Mutating a nanobody against a Moraxella surface adhesin

The target was a surface-adhesin E family protein from Moraxella atlantae, possibly a single domain of it. The binder was a nanobody of 118 residues.

Target sequence: KDCEQVLSFFTKTYYAKAQKTADGKFYNSTVRQWKGDCANNKMSSQGYIYYTKGGSVVDSAQRNYNNWQTVYPDTVGESELNAACLLAGYRSTP

Starting nanobody: QVKLEESGGGLVQAGGSLRLSCAASGSTSSITFMGWFRQAPGKEREFVADIFLRLGSTYYADSVKGRFTIYRDNYKNTVYLQMNSLKPEDTAVYYCNAQVFYEFKNYWGQGTQVTVSS

In silico complex, binder last:
Amino acid sequence: KDCEQVLSFFTKTYYAKAQKTADGKFYNSTVRQWKGDCANNKMSSQGYIYYTKGGSVVDSAQRNYNNWQTVYPDTVGESELNAACLLAGYRSTP
Amino acid sequence: QVKLEESGGGLVQAGGSLRLSCAASGSTSSITFMGWFRQAPGKEREFVADIFLRLGSTYYADSVKGRFTIYRDNYKNTVYLQMNSLKPEDTAVYYCNAQVFYEFKNYWGQGTQVTVSS
């Protein structure tokens, strides 16, 4: 119905301590790609890139399908979607 | 280059549980996501759940969240879907999917029937 309020955005997380992949590689930051549905308050996880502390790519992947999930109150996802939707003009500050 | 074999489907009473298994063979080190889709008669195949193999992160369709759990075996290229509190609406053929990102390919199993009776 309201595909016109669907947007793509990226988030970045930095970790004070190195994190470890399942196969033992270390990373210190991630960039995640999302689709956001501002009308229905949903997000879909599309992809990620993991970086070493020095900025080298450790791993990346991208889905070729959507996994829409409801965004729940008081989560990081709610904050991220709201910020993206505000910047795109699909939401207003109170 | 990746072969998937599902098992664990069947007939179950509403409110019951089933566990589906999907064993992957072949070039399994290249798989980035494994998961489950389902298709009911006359409907399009829909996403149910997946797991990101490198980190173990899981994602679920809203319709199954809280009832289904996807997980993997530590030593096997096998993922499982634990399905609890089953409803007639969960009746479908369930397909295992493995995505190999760099080949731009999805591999699919043959499907396993899940039928939930009232």

The site was a face of strands, including target residues Y27, R32, Y48, Y50, A61 and R63, bordered by loops carrying A22, D23 and N64 through T70. Numbering is sequential along each chain, not by an antibody scheme. All structures and binding outcomes here were computed, not measured. Each mutant was made from, and compared with, the parent, meaning the best design up to that point. Mutations always refer to the nanobody.

1. F33K appeared in the model to impair binding severely. In the parent, F33 of CDR1 rested against the target's A61 and R63, whereas the mutant could not be placed with confidence. Lysine probably suited neither neighbor, bringing a positive charge next to a methyl group and an arginine. F33 was kept.

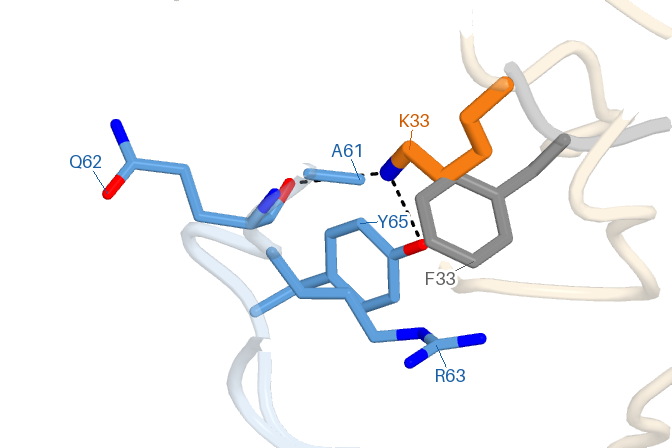
F33K beside target A61, Q62, R63 and Y65, with the old side chain in gray, the new one in orange and target residues in blue. These views use one predicted model apiece and draw its polar contacts as dashes; only those that persist from model to model count as bonds in the text.

2. N106D made predicted binding stronger, and the mutant became the parent. This CDR3 residue formed a hydrogen bond with the target's N64 both before and after, and a charged carboxylate may have been the better acceptor. Elsewhere, binder Y59 gained contact with target W34, while the salt bridge from binder D62 to target K42 and the packing of binder F101 on target Q62 were lost. The contacts alone did not explain the gain.

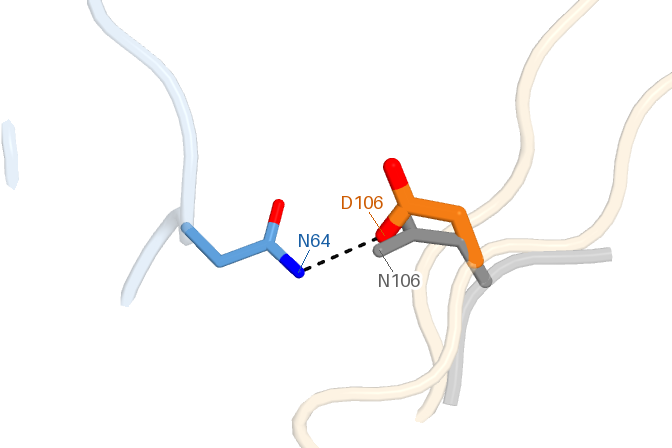
N106D and the target's N64.

3. L55Y was expected to weaken the complex greatly. The CDR2 leucine had nestled against target T21, Y27 and Y50, but with tyrosine no reliable binding arrangement emerged. A long, rigid ring may have been too large for the space among those side chains. L55 stayed.

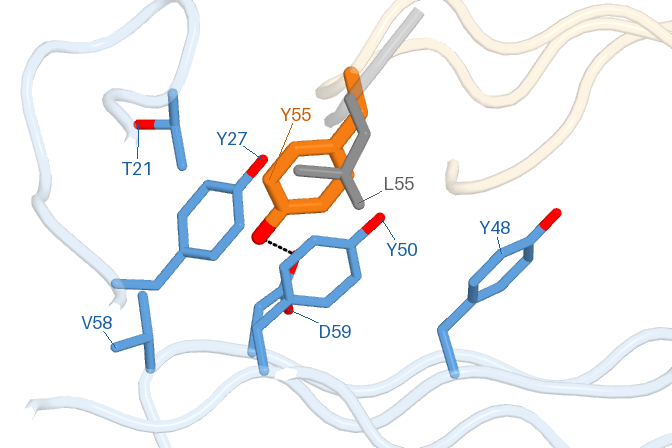
L55Y among target T21, Y27, Y48, Y50, V58 and D59.

4. F52Y was predicted to be roughly affinity-preserving. Like the phenylalanine, the new CDR2 tyrosine lay against target Y48, Y50 and A61, and it added a hydrogen bond to Y50. Binder F101 also regained contact with target Q62. A new hydrogen bond often only replaces one made with water, which may be why little changed. The parent was retained.

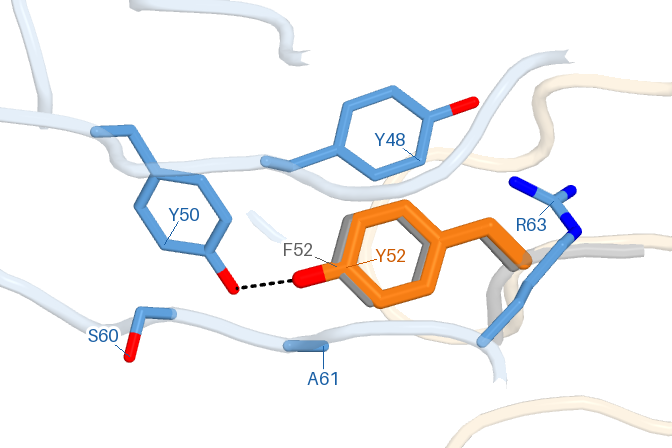
F52Y with target Y48, Y50, S60, A61 and R63.

5. In the L55V mutant, the binder's modelled hold on the target was about unchanged. Valine still touched target Y27 and Y50 but no longer reached T21. Binder D62 recovered its salt bridge with target K42, and binder Y59 left target W34. Position 55 thus seemed to tolerate a smaller aliphatic group far better than a large ring. The mutation was not carried forward.

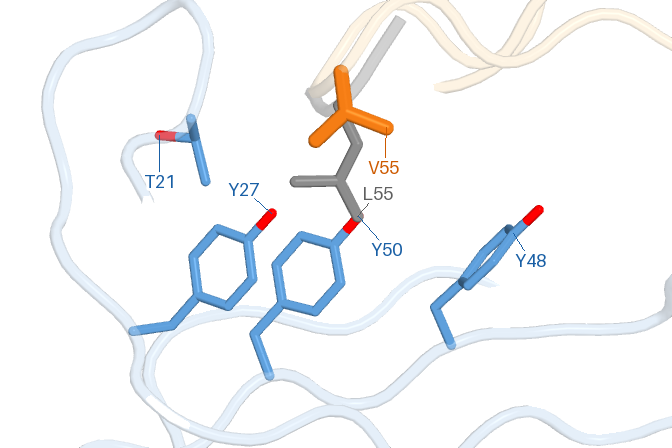
L55V beside target T21, Y27, Y48 and Y50.

6. The model suggested that D50N with F52Y left affinity far lower than before. D50, in CDR2, had formed a salt bridge with target R63 and had both hydrogen-bonded to and packed against target Y65. The double mutant gave no trustworthy structure. Since F52Y alone was about neutral in this same parent, D50N was the likely cause: asparagine has nearly the shape of aspartate but lacks its charge. Neither mutation was kept.

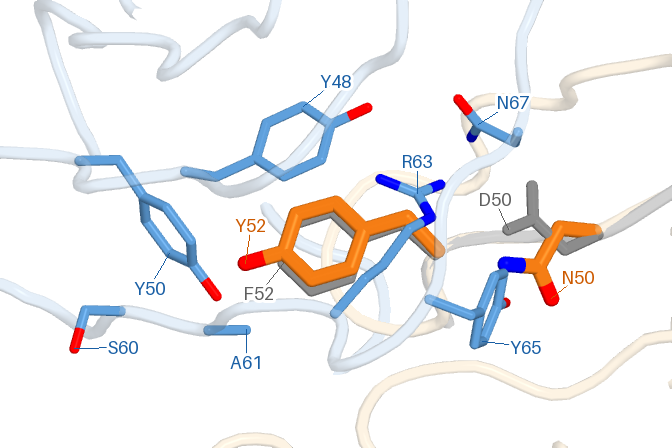
D50N and F52Y laid onto the parent's pose, with target Y48, Y50, S60, A61, R63, Y65 and N67.

7. S57Y appeared to have little effect on computed binding. The CDR2 serine had only grazed target Y48, whereas tyrosine lay against target R32 and Y48 and formed a hydrogen bond with target Y15. There was evidently room for a ring, but the added contacts brought no clear benefit, and S57 remained.

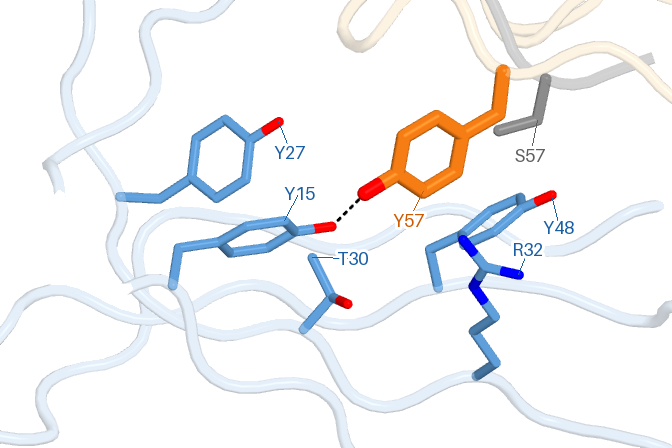
S57Y with target Y15, Y27, T30, R32 and Y48.

8. Q99Y made predicted binding much weaker. Q99, in CDR3, had run alongside target R63, N64 and Y65 and formed a hydrogen bond with the backbone of N64. The model found no dependable placement for the mutant. Tyrosine probably could not reproduce the fit of a slender, flexible amide against that backbone, and it was discarded.

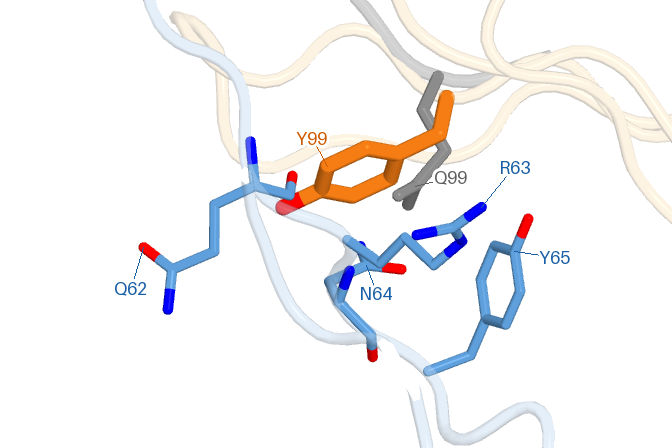
Q99Y laid onto the parent's pose, near target Q62, R63, N64 and Y65.

9. F33Y was expected to destabilize the complex sharply. In this parent, F33 was in contact with target Y48, A61, Q62 and R63, and adding a single hydroxyl left the binding geometry uncertain. Taken with F33K, this suggested a snug spot with little tolerance for a polar tip. The parent stood.

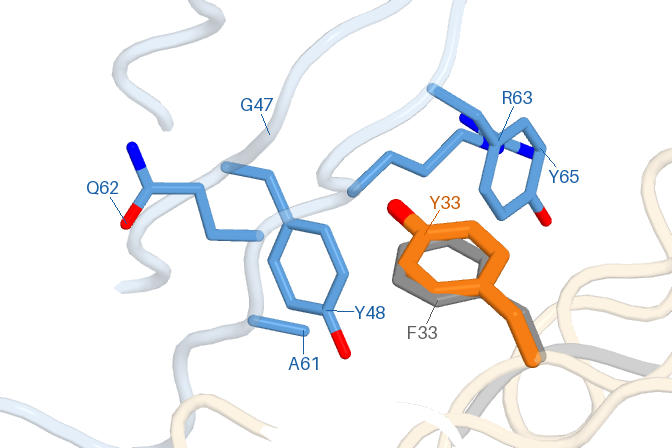
F33Y among target G47, Y48, A61, Q62, R63 and Y65.

10. D50L was predicted to be strongly affinity-lowering. Leucine is branched much as aspartate is, but it could supply neither the salt bridge to target R63 nor the hydrogen bond to target Y65, and no convincing complex was obtained. Nonpolar bulk seemed no substitute for the carboxylate, so D50 stayed.

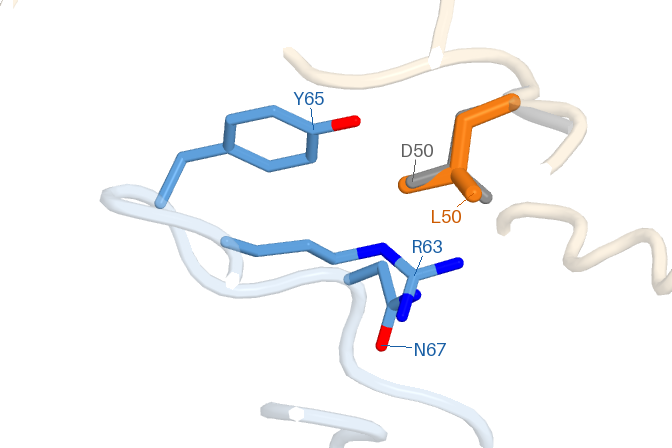
D50L laid onto the parent's pose, beside target R63, Y65 and N67.

11. In the Q99P mutant, the binder's computed hold was far weaker. The glutamine had lain along target R63 to Y65, and without it the nanobody again could not be positioned reliably. Proline, like tyrosine, lacks the amide that reached the backbone of target N64, and it may also have distorted the base of CDR3. Q99 was retained.

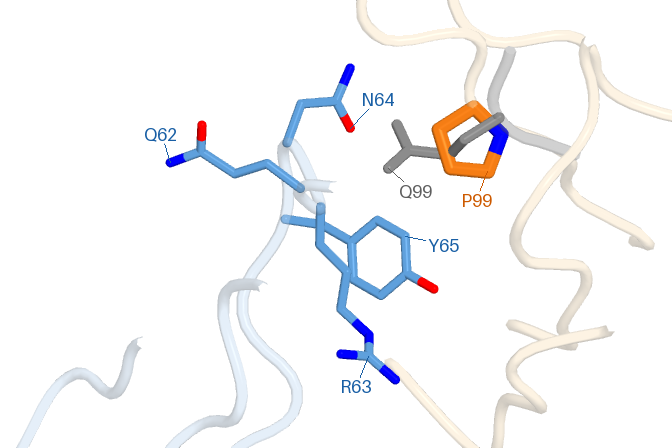
Q99P laid onto the parent's pose, near target Q62, R63, N64 and Y65.

12. The model suggested that F33I left affinity higher than before, and this mutant became the parent. Isoleucine kept the contacts with target A61, Q62 and R63 and gave up Y48. Nearby, binder D50 gained a hydrogen bond to target N67, and binder F52 shifted from target Y50 toward G47 and R63. Binder L55 and Y59 lost contact with target Y27 and W34, respectively. Unlike lysine or tyrosine, isoleucine is compact and wholly nonpolar, which may have let its neighbors settle more favorably.

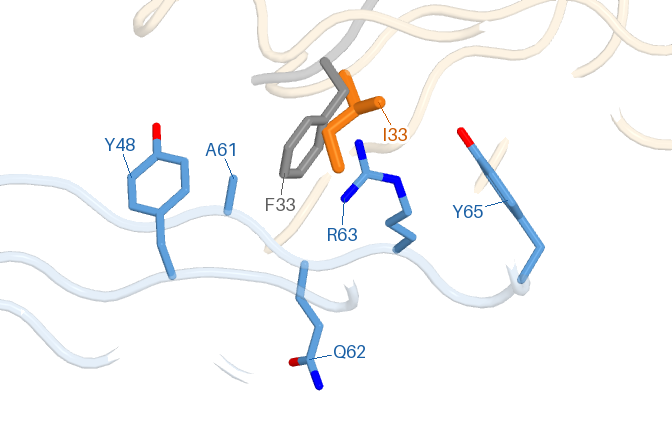
F33I with target Y48, A61, Q62, R63 and Y65.

13. F52H appeared in the model to impair binding. Phenylalanine had spanned target G47, Y48, A61 and R63, while histidine held only Y48, through packing and a hydrogen bond. Binder I33, L55 and Q99 also lost contact with target Q62, Y48 and R63, respectively. The smaller, more polar ring apparently gave up packing without enough in return, and it was not adopted.

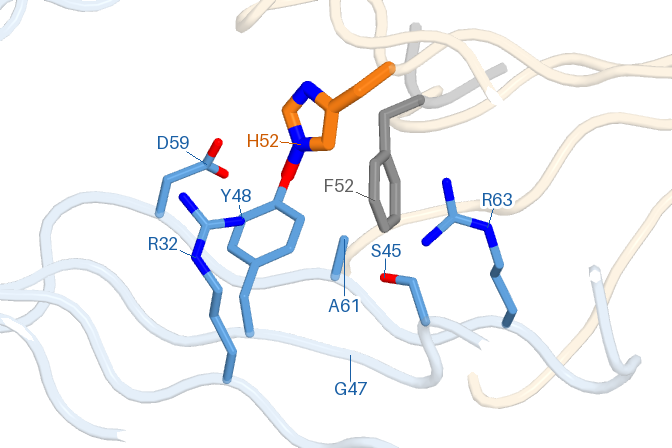
F52H among target R32, S45, G47, Y48, D59, A61 and R63.

14. Y59R with D106N made predicted binding much weaker. Y59, in CDR2, had hydrogen-bonded to target S45 and rested on S45, R63, N67 and Q69. Arginine formed hydrogen bonds with target Q69 and the backbone of M43 and N67, but it lost R63, whose like charge may have repelled it. Binder I33 also came away from target A61 and Q62. D106N kept the bond to target N64 but reversed an earlier gain, so the loss could not be assigned to Y59R alone. Both were dropped.

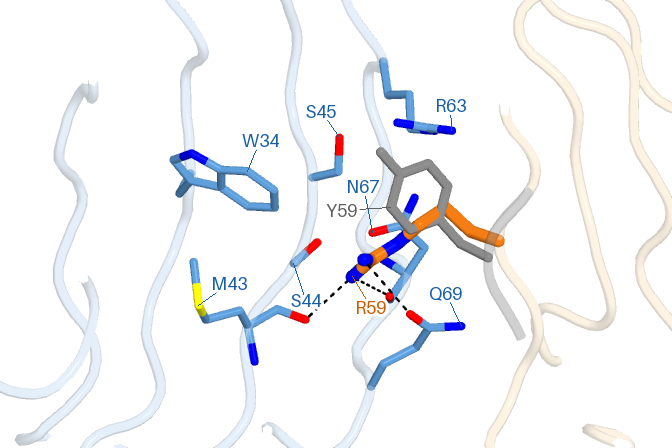
Y59R with target W34, M43, S44, S45, R63, N67 and Q69.

15. D50H was expected to weaken the complex drastically. By now the aspartate paired with target R63 and formed hydrogen bonds with both Y65 and N67, and the histidine mutant yielded no credible pose. Asparagine, leucine and histidine all removed the negative charge, which pointed to that charge as the requirement. D50 remained.

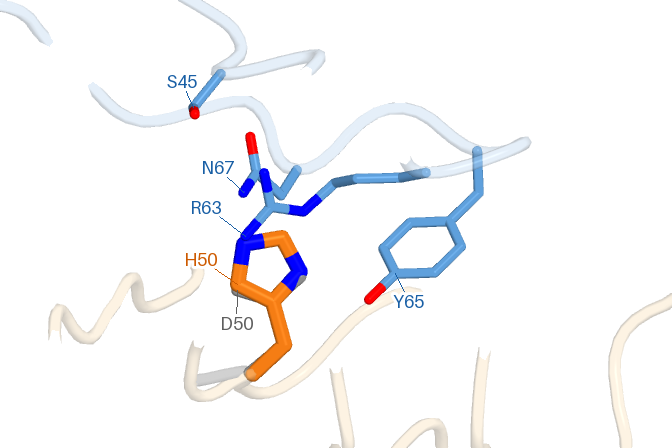
D50H laid onto the parent's pose, beside target S45, R63, Y65 and N67.

16. F52E was predicted to be affinity-enhancing, and it was carried into the new parent. Glutamate gave up the ring's contacts with target G47 and A61, still packed against Y48 and R63, and formed salt bridges with both R32 and R63. Binder L55 and Y59 regained target Y27 and W34, though binder I33 and R54 lost their packing with target Q62 and D59. Pairing with two arginines probably repaid the lost ring, a benefit that neither tyrosine nor histidine could offer.

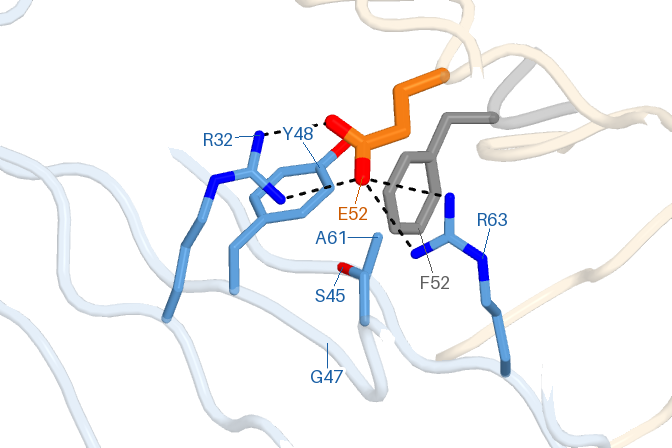
F52E among target R32, S45, G47, Y48, A61 and R63.

17. In the mutant combining T32V and Y59E, the binder's modelled hold was weaker. Position 32, in CDR1, touched target A61 as either threonine or valine. Y59 had hydrogen-bonded to target R32 and covered W34, S45, R63, N67 and Q69, whereas glutamate only touched N67 and bonded to Q69. The backbone of binder Y60 also lost its hydrogen bond to target Q69. Losing the broad ring seemed the likelier cause, although neither mutation was tested alone, and neither was kept.

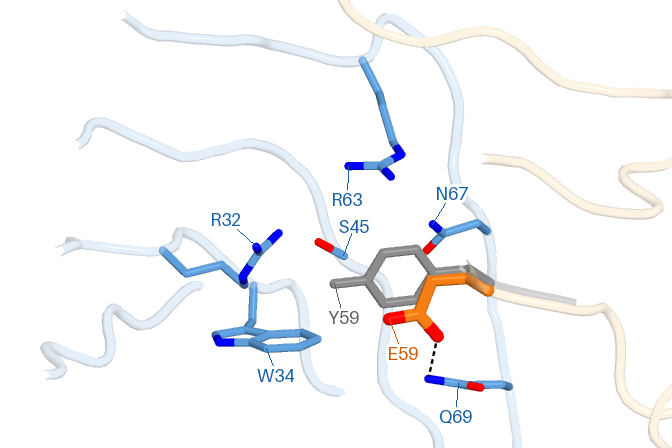
Y59E with target R32, W34, S45, R63, N67 and Q69.

18. The model suggested that T32S with R54Q left affinity higher than before, and both were kept. Where threonine had packed against target A61, serine only brushed Y48 and A61. In CDR2, Q54 gave up the arginine's salt bridge with target D23 but preserved the backbone-to-backbone hydrogen bond with A22. It added packing against target T21 and D23 and hydrogen bonds to the backbone of A22 and D23. Binder Y102 also gained a hydrogen bond to target D59. A closer fit to the loop may have outweighed the lost ion pair, but the credit could not be divided between the mutations.

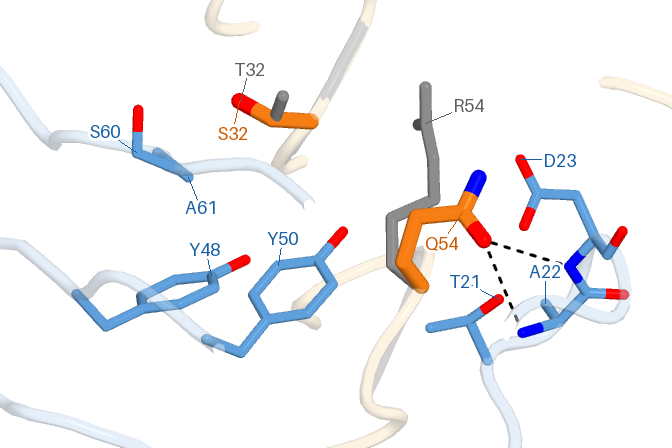
R54Q and T32S with target T21, A22, D23, Y48, Y50, S60 and A61.

This last mutant was the best design overall. It carried T32S, F33I, F52E, R54Q and N106D, had a confidently modelled interface, and was predicted to bind far better than the starting nanobody.

Final nanobody: QVKLEESGGGLVQAGGSLRLSCAASGSTSSISIMGWFRQAPGKEREFVADIELQLGSTYYADSVKGRFTIYRDNYKNTVYLQMNSLKPEDTAVYYCNAQVFYEFKDYWGQGTQVTVSS

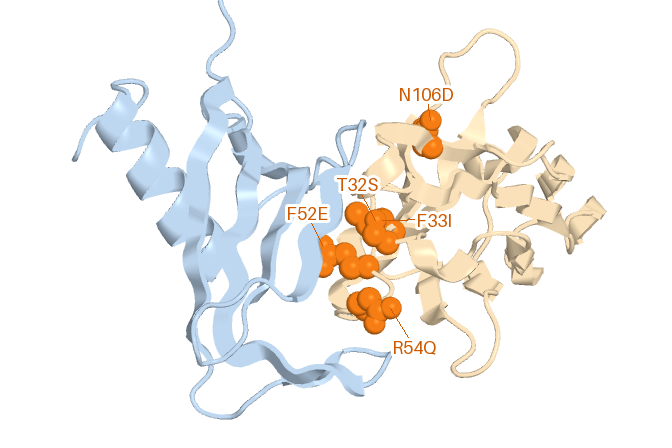
The final complex, with the target in pale blue, the binder in pale orange and the side chains that differ from the start as orange spheres.

Overall, the predictions favored acidic side chains facing the target's arginines: aspartate at binder position 50 for R63, Y65 and N67, and glutamate at 52 between R32 and R63. They favored a compact nonpolar residue at 33, over target A61, and leucine or valine at 55, against target Y27 and Y50. Target N64 was best served by binder Q99 and D106. Mutations tested only in pairs gave more tentative support to keeping tyrosine at 59 and to combining S32 with Q54. Binder framework residues F37 and F47 on target Y65, and D62 near target K42 and T70, completed the interface but were never varied.

The predictions disfavored removing the charge at 50, lysine or tyrosine at 33, histidine at 52, tyrosine at 55, and tyrosine or proline at 99. Extra contacts alone, as with tyrosine at 52 or 57, brought no clear predicted gain. What this site seemed to reward was negative charge placed at its arginines and side chains sized to the space around them.